Revising a minibinder against a DUF1987 domain-containing protein

A methionine at the end of a helix marked the middle of this site, with tyrosines beside it, acidic residues on either side and a partly hydrophobic helix nearby. It belonged to the target, a DUF1987 domain-containing protein from Cryomorphaceae, and the binder was a helical minibinder of 79 residues. All structures and outcomes described here were predicted by a model, and none was measured in an experiment.

Target sequence: MEPLIRQNTKSTPYVHLDVTSKTYVIGGRSIPIDAELFYKPILNWLDRFSESQPKGRLQFCFRFDFFNIASSKRVLFILYRLLELRKEGWVVSVLWMYEKNDFDMLEIGQDYSYMIEELPFIFEEFDIEKLKVERFLKLG

Starting binder sequence: MTIKELLEKYGNAFKVARRLIRLSKGKELTDEELKEVKEKFIKRYKITDPEELKAIETIIEFYKADPAGFKKSFKESFQ

Computed backbone of the complex, before any changes:
Amino acid sequence: MEPLIRQNTKSTPYVHLDVTSKTYVIGGRSIPIDAELFYKPILNWLDRFSESQPKGRLQFCFRFDFFNIASSKRVLFILYRLLELRKEGWVVSVLWMYEKNDFDMLEIGQDYSYMIEELPFIFEEFDIEKLKVERFLKLG
Amino acid sequence: MTIKELLEKYGNAFKVARRLIRLSKGKELTDEELKEVKEKFIKRYKITDPEELKAIETIIEFYKADPAGFKKSFKESFQ
């Protein structure tokens, strides 16, 4: 299965969906001009994943510093798709990451977790400066 | 306007609905608590558009009309 990898921009998040590395991450800033168009390949990727992969484990990581209203609805659609995978027999969890002292982002993740109680959420703080160094070293 | 149409058109109504579901777990929110949620969102997101403000009020009225069923109505809007 071909990975879906996108570099972040000032207005769109980083995306890394790759079965070989077992990496399923969306992160950064999400204020796309057309949120439906931006997120559609991610939802389509999850469809192909469900059709092509044996049942197993999937931890989907959200690592946003910010996302706008239009992106909020797309995030909900991803979470609903993840719940469908869980109902089909995958062992699915969400890793909702938030920056230190970003209590607003933590609350947003908590809101989603209470809307979708059947889908386990794990909350983890990250240090954006440490993450930038780690990504630089991996790319370098 | 249906709850589905409201949530599709007005992002701040979506955000308020999402928060109401979490805050109302295990209890029915009072009018004062609902007012506090509205005021917090208006202040935090600096909401000034009259249509967005009306949408927030309308989503709160949907909650008040059926507090026990609000979460189900929200989820059905995205099926």

In the starting model, binder residues R18, I21, K71 and F74 surrounded that methionine, M115. The binder's R19, R22, K25, K40, R44 and K71 formed salt bridges along the target's D104, E107, D111 and E117, while its F14, K15 and F78 rested on the target helix running from I69 to F77. Each variant was built on the best design so far and compared with it.

1. Replacing K with E at position 40, in the binder's third helix, gave a variant that was expected to be a far weaker binder. K40 had formed a salt bridge with the target's E107, and the variant could not be placed on the target with confidence. A likely reason was that the replacement set one negative charge against another. The starting design was retained.

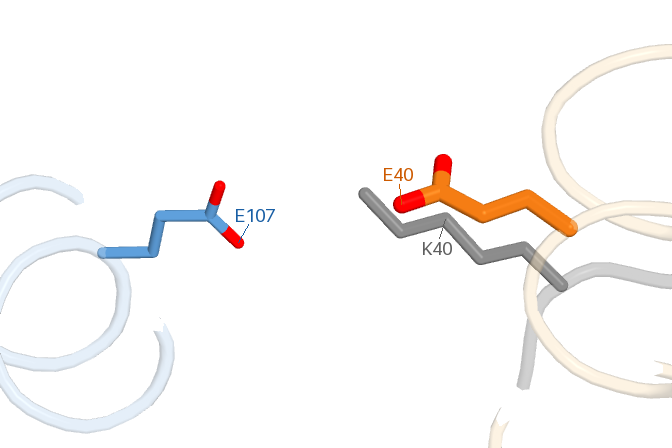
The replacement of K with E at binder position 40 near target E107, with the old side chain in gray, the new one in orange and target residues in blue. Throughout, dashed lines are the polar contacts of just the one model drawn; the text follows the consensus of the predictions, so the two can differ.

2. The variant with F to I at position 74, in the fifth helix, scored far above the starting design. F74 had packed against the target's L76 and M115, whereas the smaller isoleucine only grazed M115. Other binder residues gained contacts: F14 reached M115, I21 reached Y114, and R22 formed a salt bridge with E107. Removing the bulky ring may have let its neighbors settle more closely onto the target. This became the best design so far.

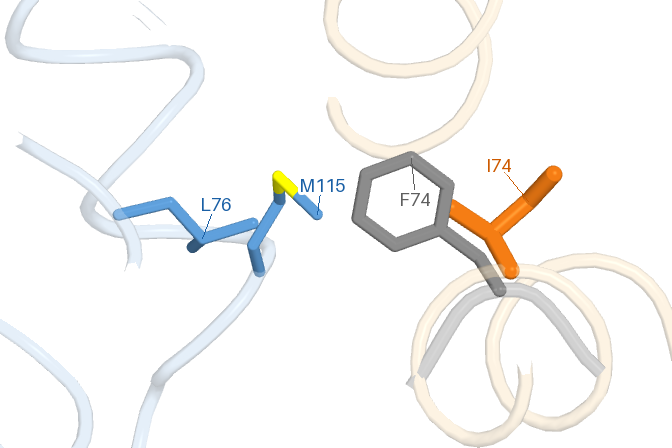
F to I at binder position 74, with target residues L76 and M115.

3. Changing K to I at position 25, in the loop after the second helix, was computed to be strongly unfavorable. The lysine had lain against the target's Y114 and paired its charged tip with E117. Isoleucine could not form that salt bridge, but with no reliable model of the complex it was unclear whether charge, shape or loop conformation was responsible. K25 stayed.

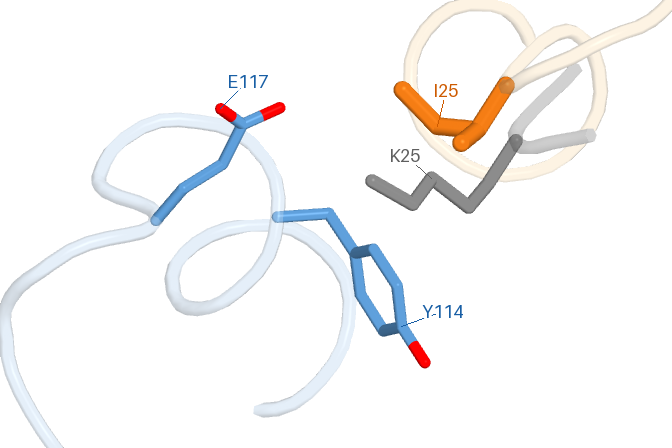
K to I at binder position 25, with target residues Y114 and E117.

4. With K to H at position 71, in the fifth helix, the binder was predicted to bind about as tightly as before. K71 had donated a hydrogen bond to the backbone of the target's Y114, packed against M115 and formed a salt bridge with E117. Histidine kept only the packing, and the binder's F14 and K75 also lost contacts with M115. The polar contacts of K71 therefore appeared dispensable in this setting. The replacement offered no gain and was not carried forward.

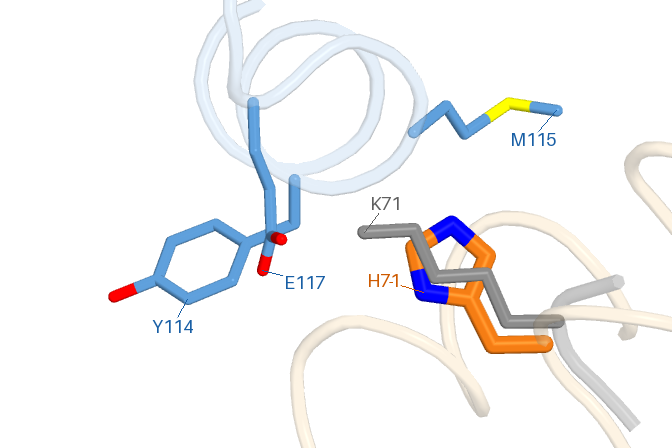
K to H at binder position 71, with target residues Y114, M115 and E117.

5. The replacement of K with R at position 75, also in the fifth helix, scored above the best design so far. Arginine preserved the lysine's hydrogen bond to the backbone of the target's M115 and its salt bridge with E118. In addition, the backbone at position 75 now formed a hydrogen bond with the target's Y80, and the binder's F78 packed against the same tyrosine. The longer side chain may have held its partners while letting the end of the helix lean toward Y80. R75 was kept alongside I74.

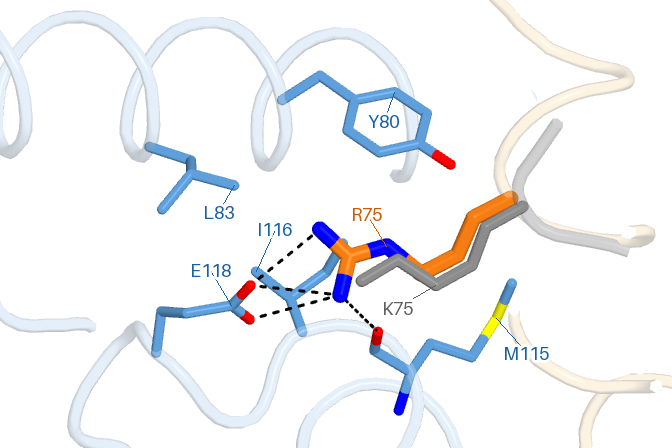
K to R at binder position 75, with target residues Y80, L83, M115, I116 and E118.

6. A variant carrying K to Q at position 71 was predicted to bind much more weakly. Glutamine retained the hydrogen bond to the target's Y114 backbone but lost both the M115 packing and the E117 salt bridge, and the binder's R75 and F78 lost their contacts with Y80. Histidine had given up the same salt bridge without penalty while staying on M115. That comparison suggested that packing mattered most here, although the two replacements were made in slightly different designs. The lysine remained.

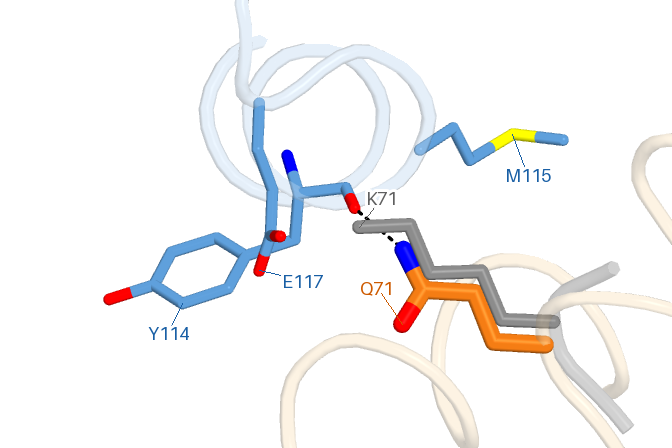
K to Q at binder position 71, with target residues Y114, M115 and E117.

7. Four replacements were made together: R to I at position 22, K to R at position 40, R to K at position 44 and F to N at position 78. The result scored far below the best design so far and had no dependable bound arrangement. R22 had packed along the target's E107, Q110, D111 and Y114, forming salt bridges with both acids, and F78 had covered K73, L76, F77 and Y80. The other two replacements conserved charge, at positions where K40 had only brushed E107 and R44 had paired with D104. Losing R22 or F78 seemed the likelier cause, but the effects could not be separated, and all four were dropped.

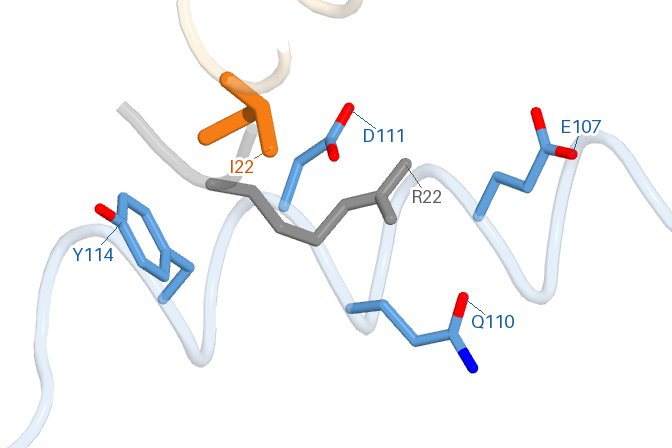
R to I at binder position 22, with target residues E107, Q110, D111 and Y114.

8. Combining L to M at position 7, G to Q at position 11, R to F at position 19 and K to L at position 25 was computed to be highly unfavorable. The model gave no trustworthy placement for this variant. L7 had bonded to the target's K73 through its backbone, and G11 had made only slight contact with I69. R19 had formed salt bridges with E107 and D111, and K25 with E117. Removing two positive charges opposite an acidic surface was a plausible cause, though no single replacement could be blamed. None was kept.

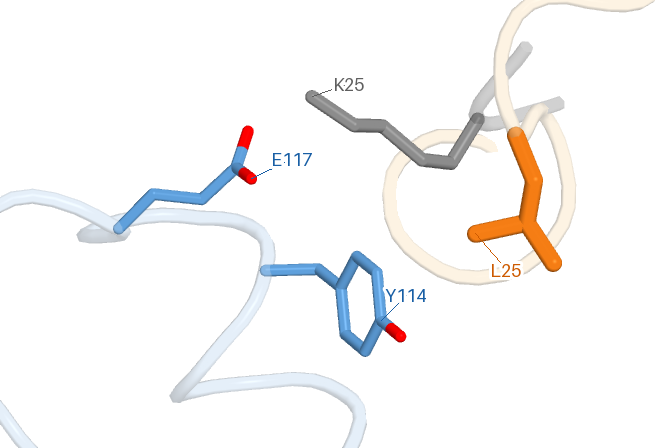
K to L at binder position 25, with the variant laid onto the earlier design's pose beside target residues Y114 and E117.

9. The variant with E to D at position 8, N to Q at position 12, E to D at position 57 and I to M at position 59 was expected to be a stronger binder. At the start of the second helix, the longer Q12 packed against the target's I69, which asparagine had hardly reached. D8 lost the backbone hydrogen bond that E8 had made to K73, and positions 57 and 59, in the fourth helix, had no lasting target contact before or after. The binder's Y45 gained packing and a hydrogen bond with the target's D104. The new contacts may have accounted for the gain, but credit belonged to the set, and all four replacements were carried forward.

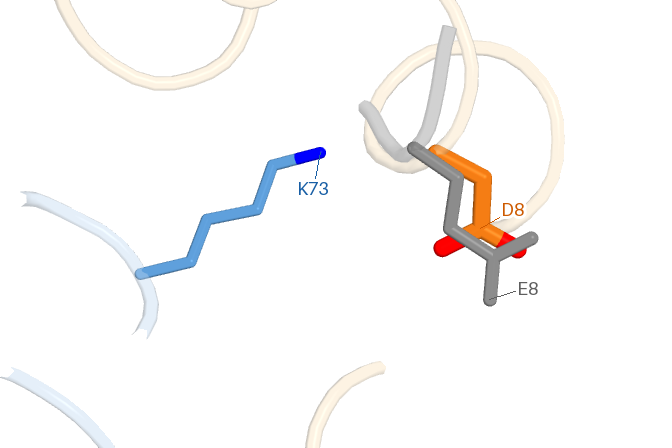
E to D at binder position 8, with target residue K73.

10. Changing R to E at position 75 gave a variant that was predicted to bind more weakly. The salt bridge with the target's E118 and the hydrogen bonds with Y80 and the M115 backbone disappeared, and the binder's Q79 no longer packed on Y80. Unlike lysine or arginine, a charged glutamate cannot donate a hydrogen bond to a backbone carbonyl, and it was probably repelled by E118. R75 was retained.

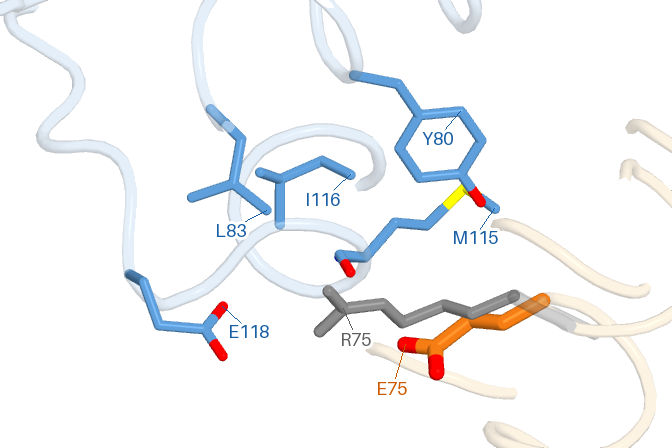
R to E at binder position 75, with target residues Y80, L83, M115, I116 and E118.

11. The replacement of K with V at position 25 scored about level with the best design so far. Valine still packed against the target's Y114 but gave up the salt bridge with E117. That bridge was thus apparently not essential, and its loss alone was a poor explanation for the earlier result with isoleucine. The designs differed at other positions, and the contacts did not explain why two such similar residues fared so differently. K25 was left in place.

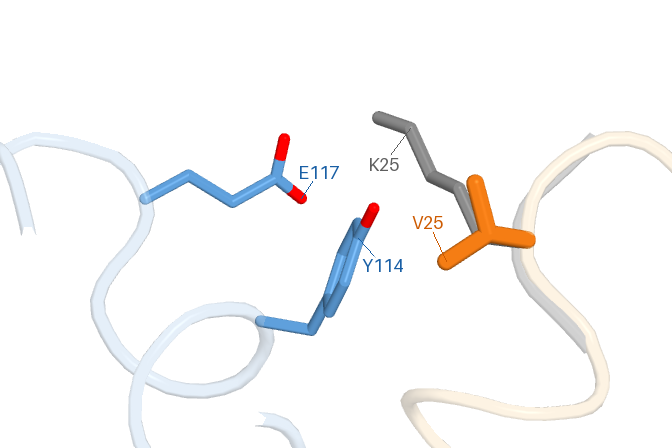
K to V at binder position 25, with target residues Y114 and E117.

12. With G to Y at position 11, R to I at position 18, I to L at position 21 and R to Y at position 44, the variant was expected to be a much weaker binder. Y11 packed on the target's I69 and L21 stayed on Y114 and M115, but I18 lost the arginine's packing and hydrogen bond with Y112. Y44 packed on F66 and D104 in place of salt bridges with D104 and E107. The binder shifted on the target: its K40 paired with E107, while K25 parted from E117 and Y45 from D104. The added hydrophobic contacts apparently did not compensate for the lost polar ones, though individual effects were unresolved. The set was discarded.

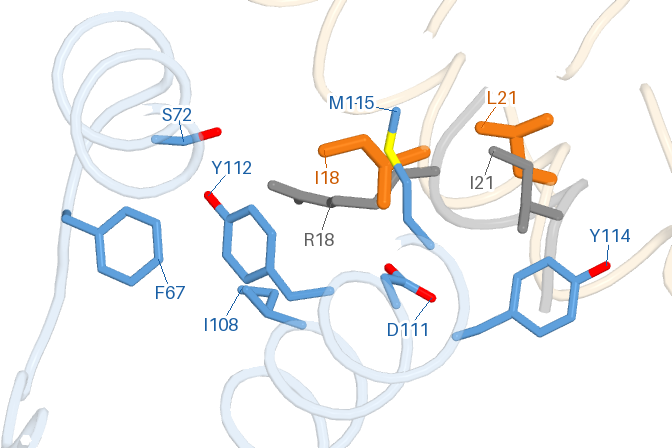
R to I at binder position 18 and I to L at position 21, with target residues F67, S72, I108, D111, Y112, Y114 and M115.

13. Replacing Q with H at position 12 was computed to be unfavorable. Glutamine had packed against the target's I69, while histidine made only marginal contact, as asparagine had. The binder's Y45 also lost its hold on D104, and Q79 its packing on Y80. A longer, flexible side chain seemed better able to reach I69 than a short amide or a rigid ring. Q12 stayed.

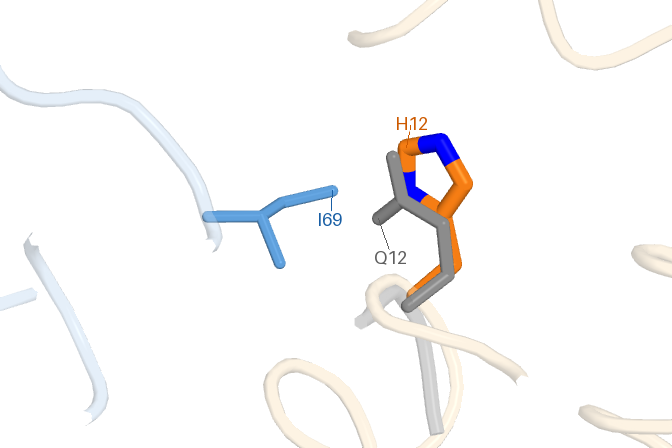
Q to H at binder position 12, with target residue I69.

14. The variant with R to E at position 22, in the second helix, scored far below the best design so far. R22 had lain along the target's Q110 and Y114 and formed salt bridges with E107 and D111. No confident complex emerged with glutamate, which would probably have been repelled by both acids. The arginine was kept.

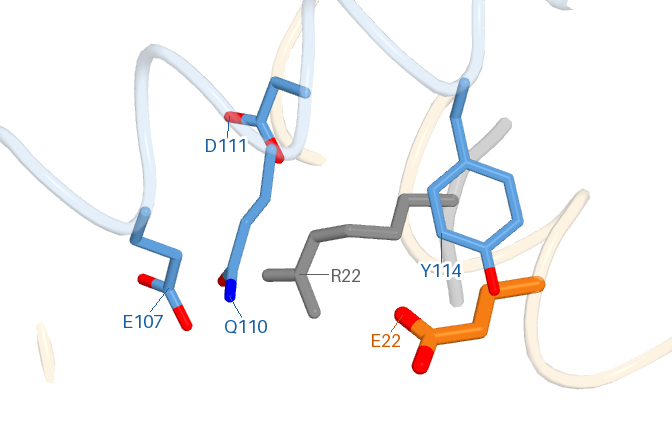
R to E at binder position 22, with target residues E107, Q110, D111 and Y114.

15. Changing R to Y at position 19, one helical turn from R22, gave a variant that was predicted to bind far more weakly. R19 had packed against the target's E107 and D111 and formed salt bridges with both, whereas tyrosine scarcely met either. The binder's R18 also lost its hydrogen bond to Y112, and Y45 lost its contacts with D104. A neutral ring seemed a poor substitute for a positive charge between two acids, consistent with the earlier combination containing F19. R19 remained.

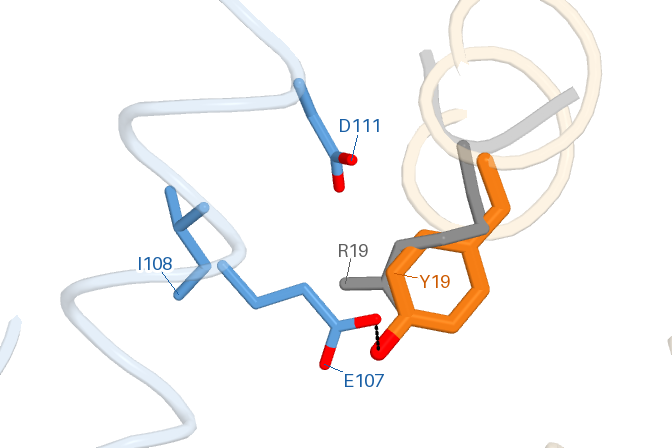
R to Y at binder position 19, with target residues E107, I108 and D111.

16. The replacement of G with F at position 11, near the start of the second helix, was computed to be strongly unfavorable. The ring packed on the target's I69, which glycine had only grazed, while the binder's F14 gained packing on Y112 and R75 on M115 and I116. However, R18 lost its hydrogen bond to Y112. Extra bulk may have nudged the helix out of its preferred position, which would also fit the combinations containing Q11 or Y11. Glycine was retained.

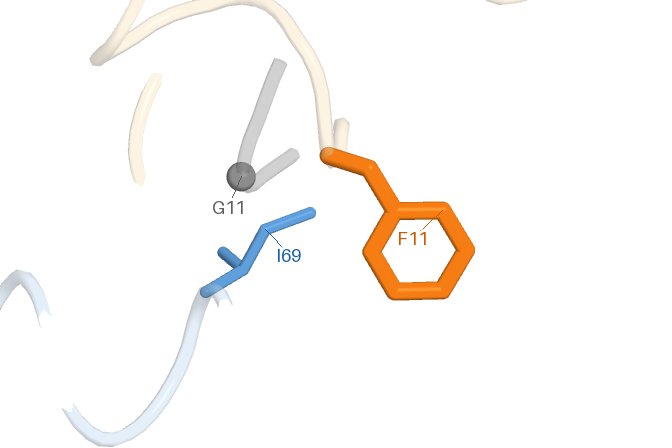
G to F at binder position 11, with target residue I69.

The best design overall was variant 9, which had a confidently modelled interface and was predicted to bind far more tightly than the starting design. It carried E to D at position 8, N to Q at position 12, E to D at position 57, I to M at position 59, F to I at position 74 and K to R at position 75.

Final binder sequence: MTIKELLDKYGQAFKVARRLIRLSKGKELTDEELKEVKEKFIKRYKITDPEELKAIDTMIEFYKADPAGFKKSIRESFQ

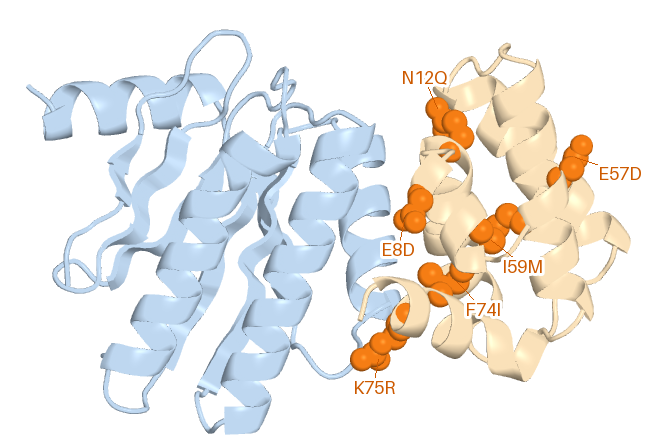
The whole final complex, with the target in pale blue, the binder in pale orange and the side chains that differ from the start as orange spheres.

The predictions favored a binder that met the target's acidic residues with positive charge. The clearest cases were arginines at binder positions 19 and 22, facing E107 and D111, and at position 75, facing E118 and the M115 backbone. R44 and Y45 held the target's D104, and R18 bonded to Y112, although none of these three was changed on its own. The salt bridges to E117 appeared individually optional.

Around the target's M115 and Y114, the predictions favored close packing from binder residues F14, R18 and I21, a lysine or histidine at position 71, and isoleucine over phenylalanine at position 74. At the edges, F78 covered the target's L76, F77 and Y80, Q12 reached I69, and position 25 accepted lysine or valine. The computed results argued against glutamate at binder positions 22, 40 and 75, an aromatic ring at 11 or 19, histidine at 12, isoleucine at 25 and glutamine at 71.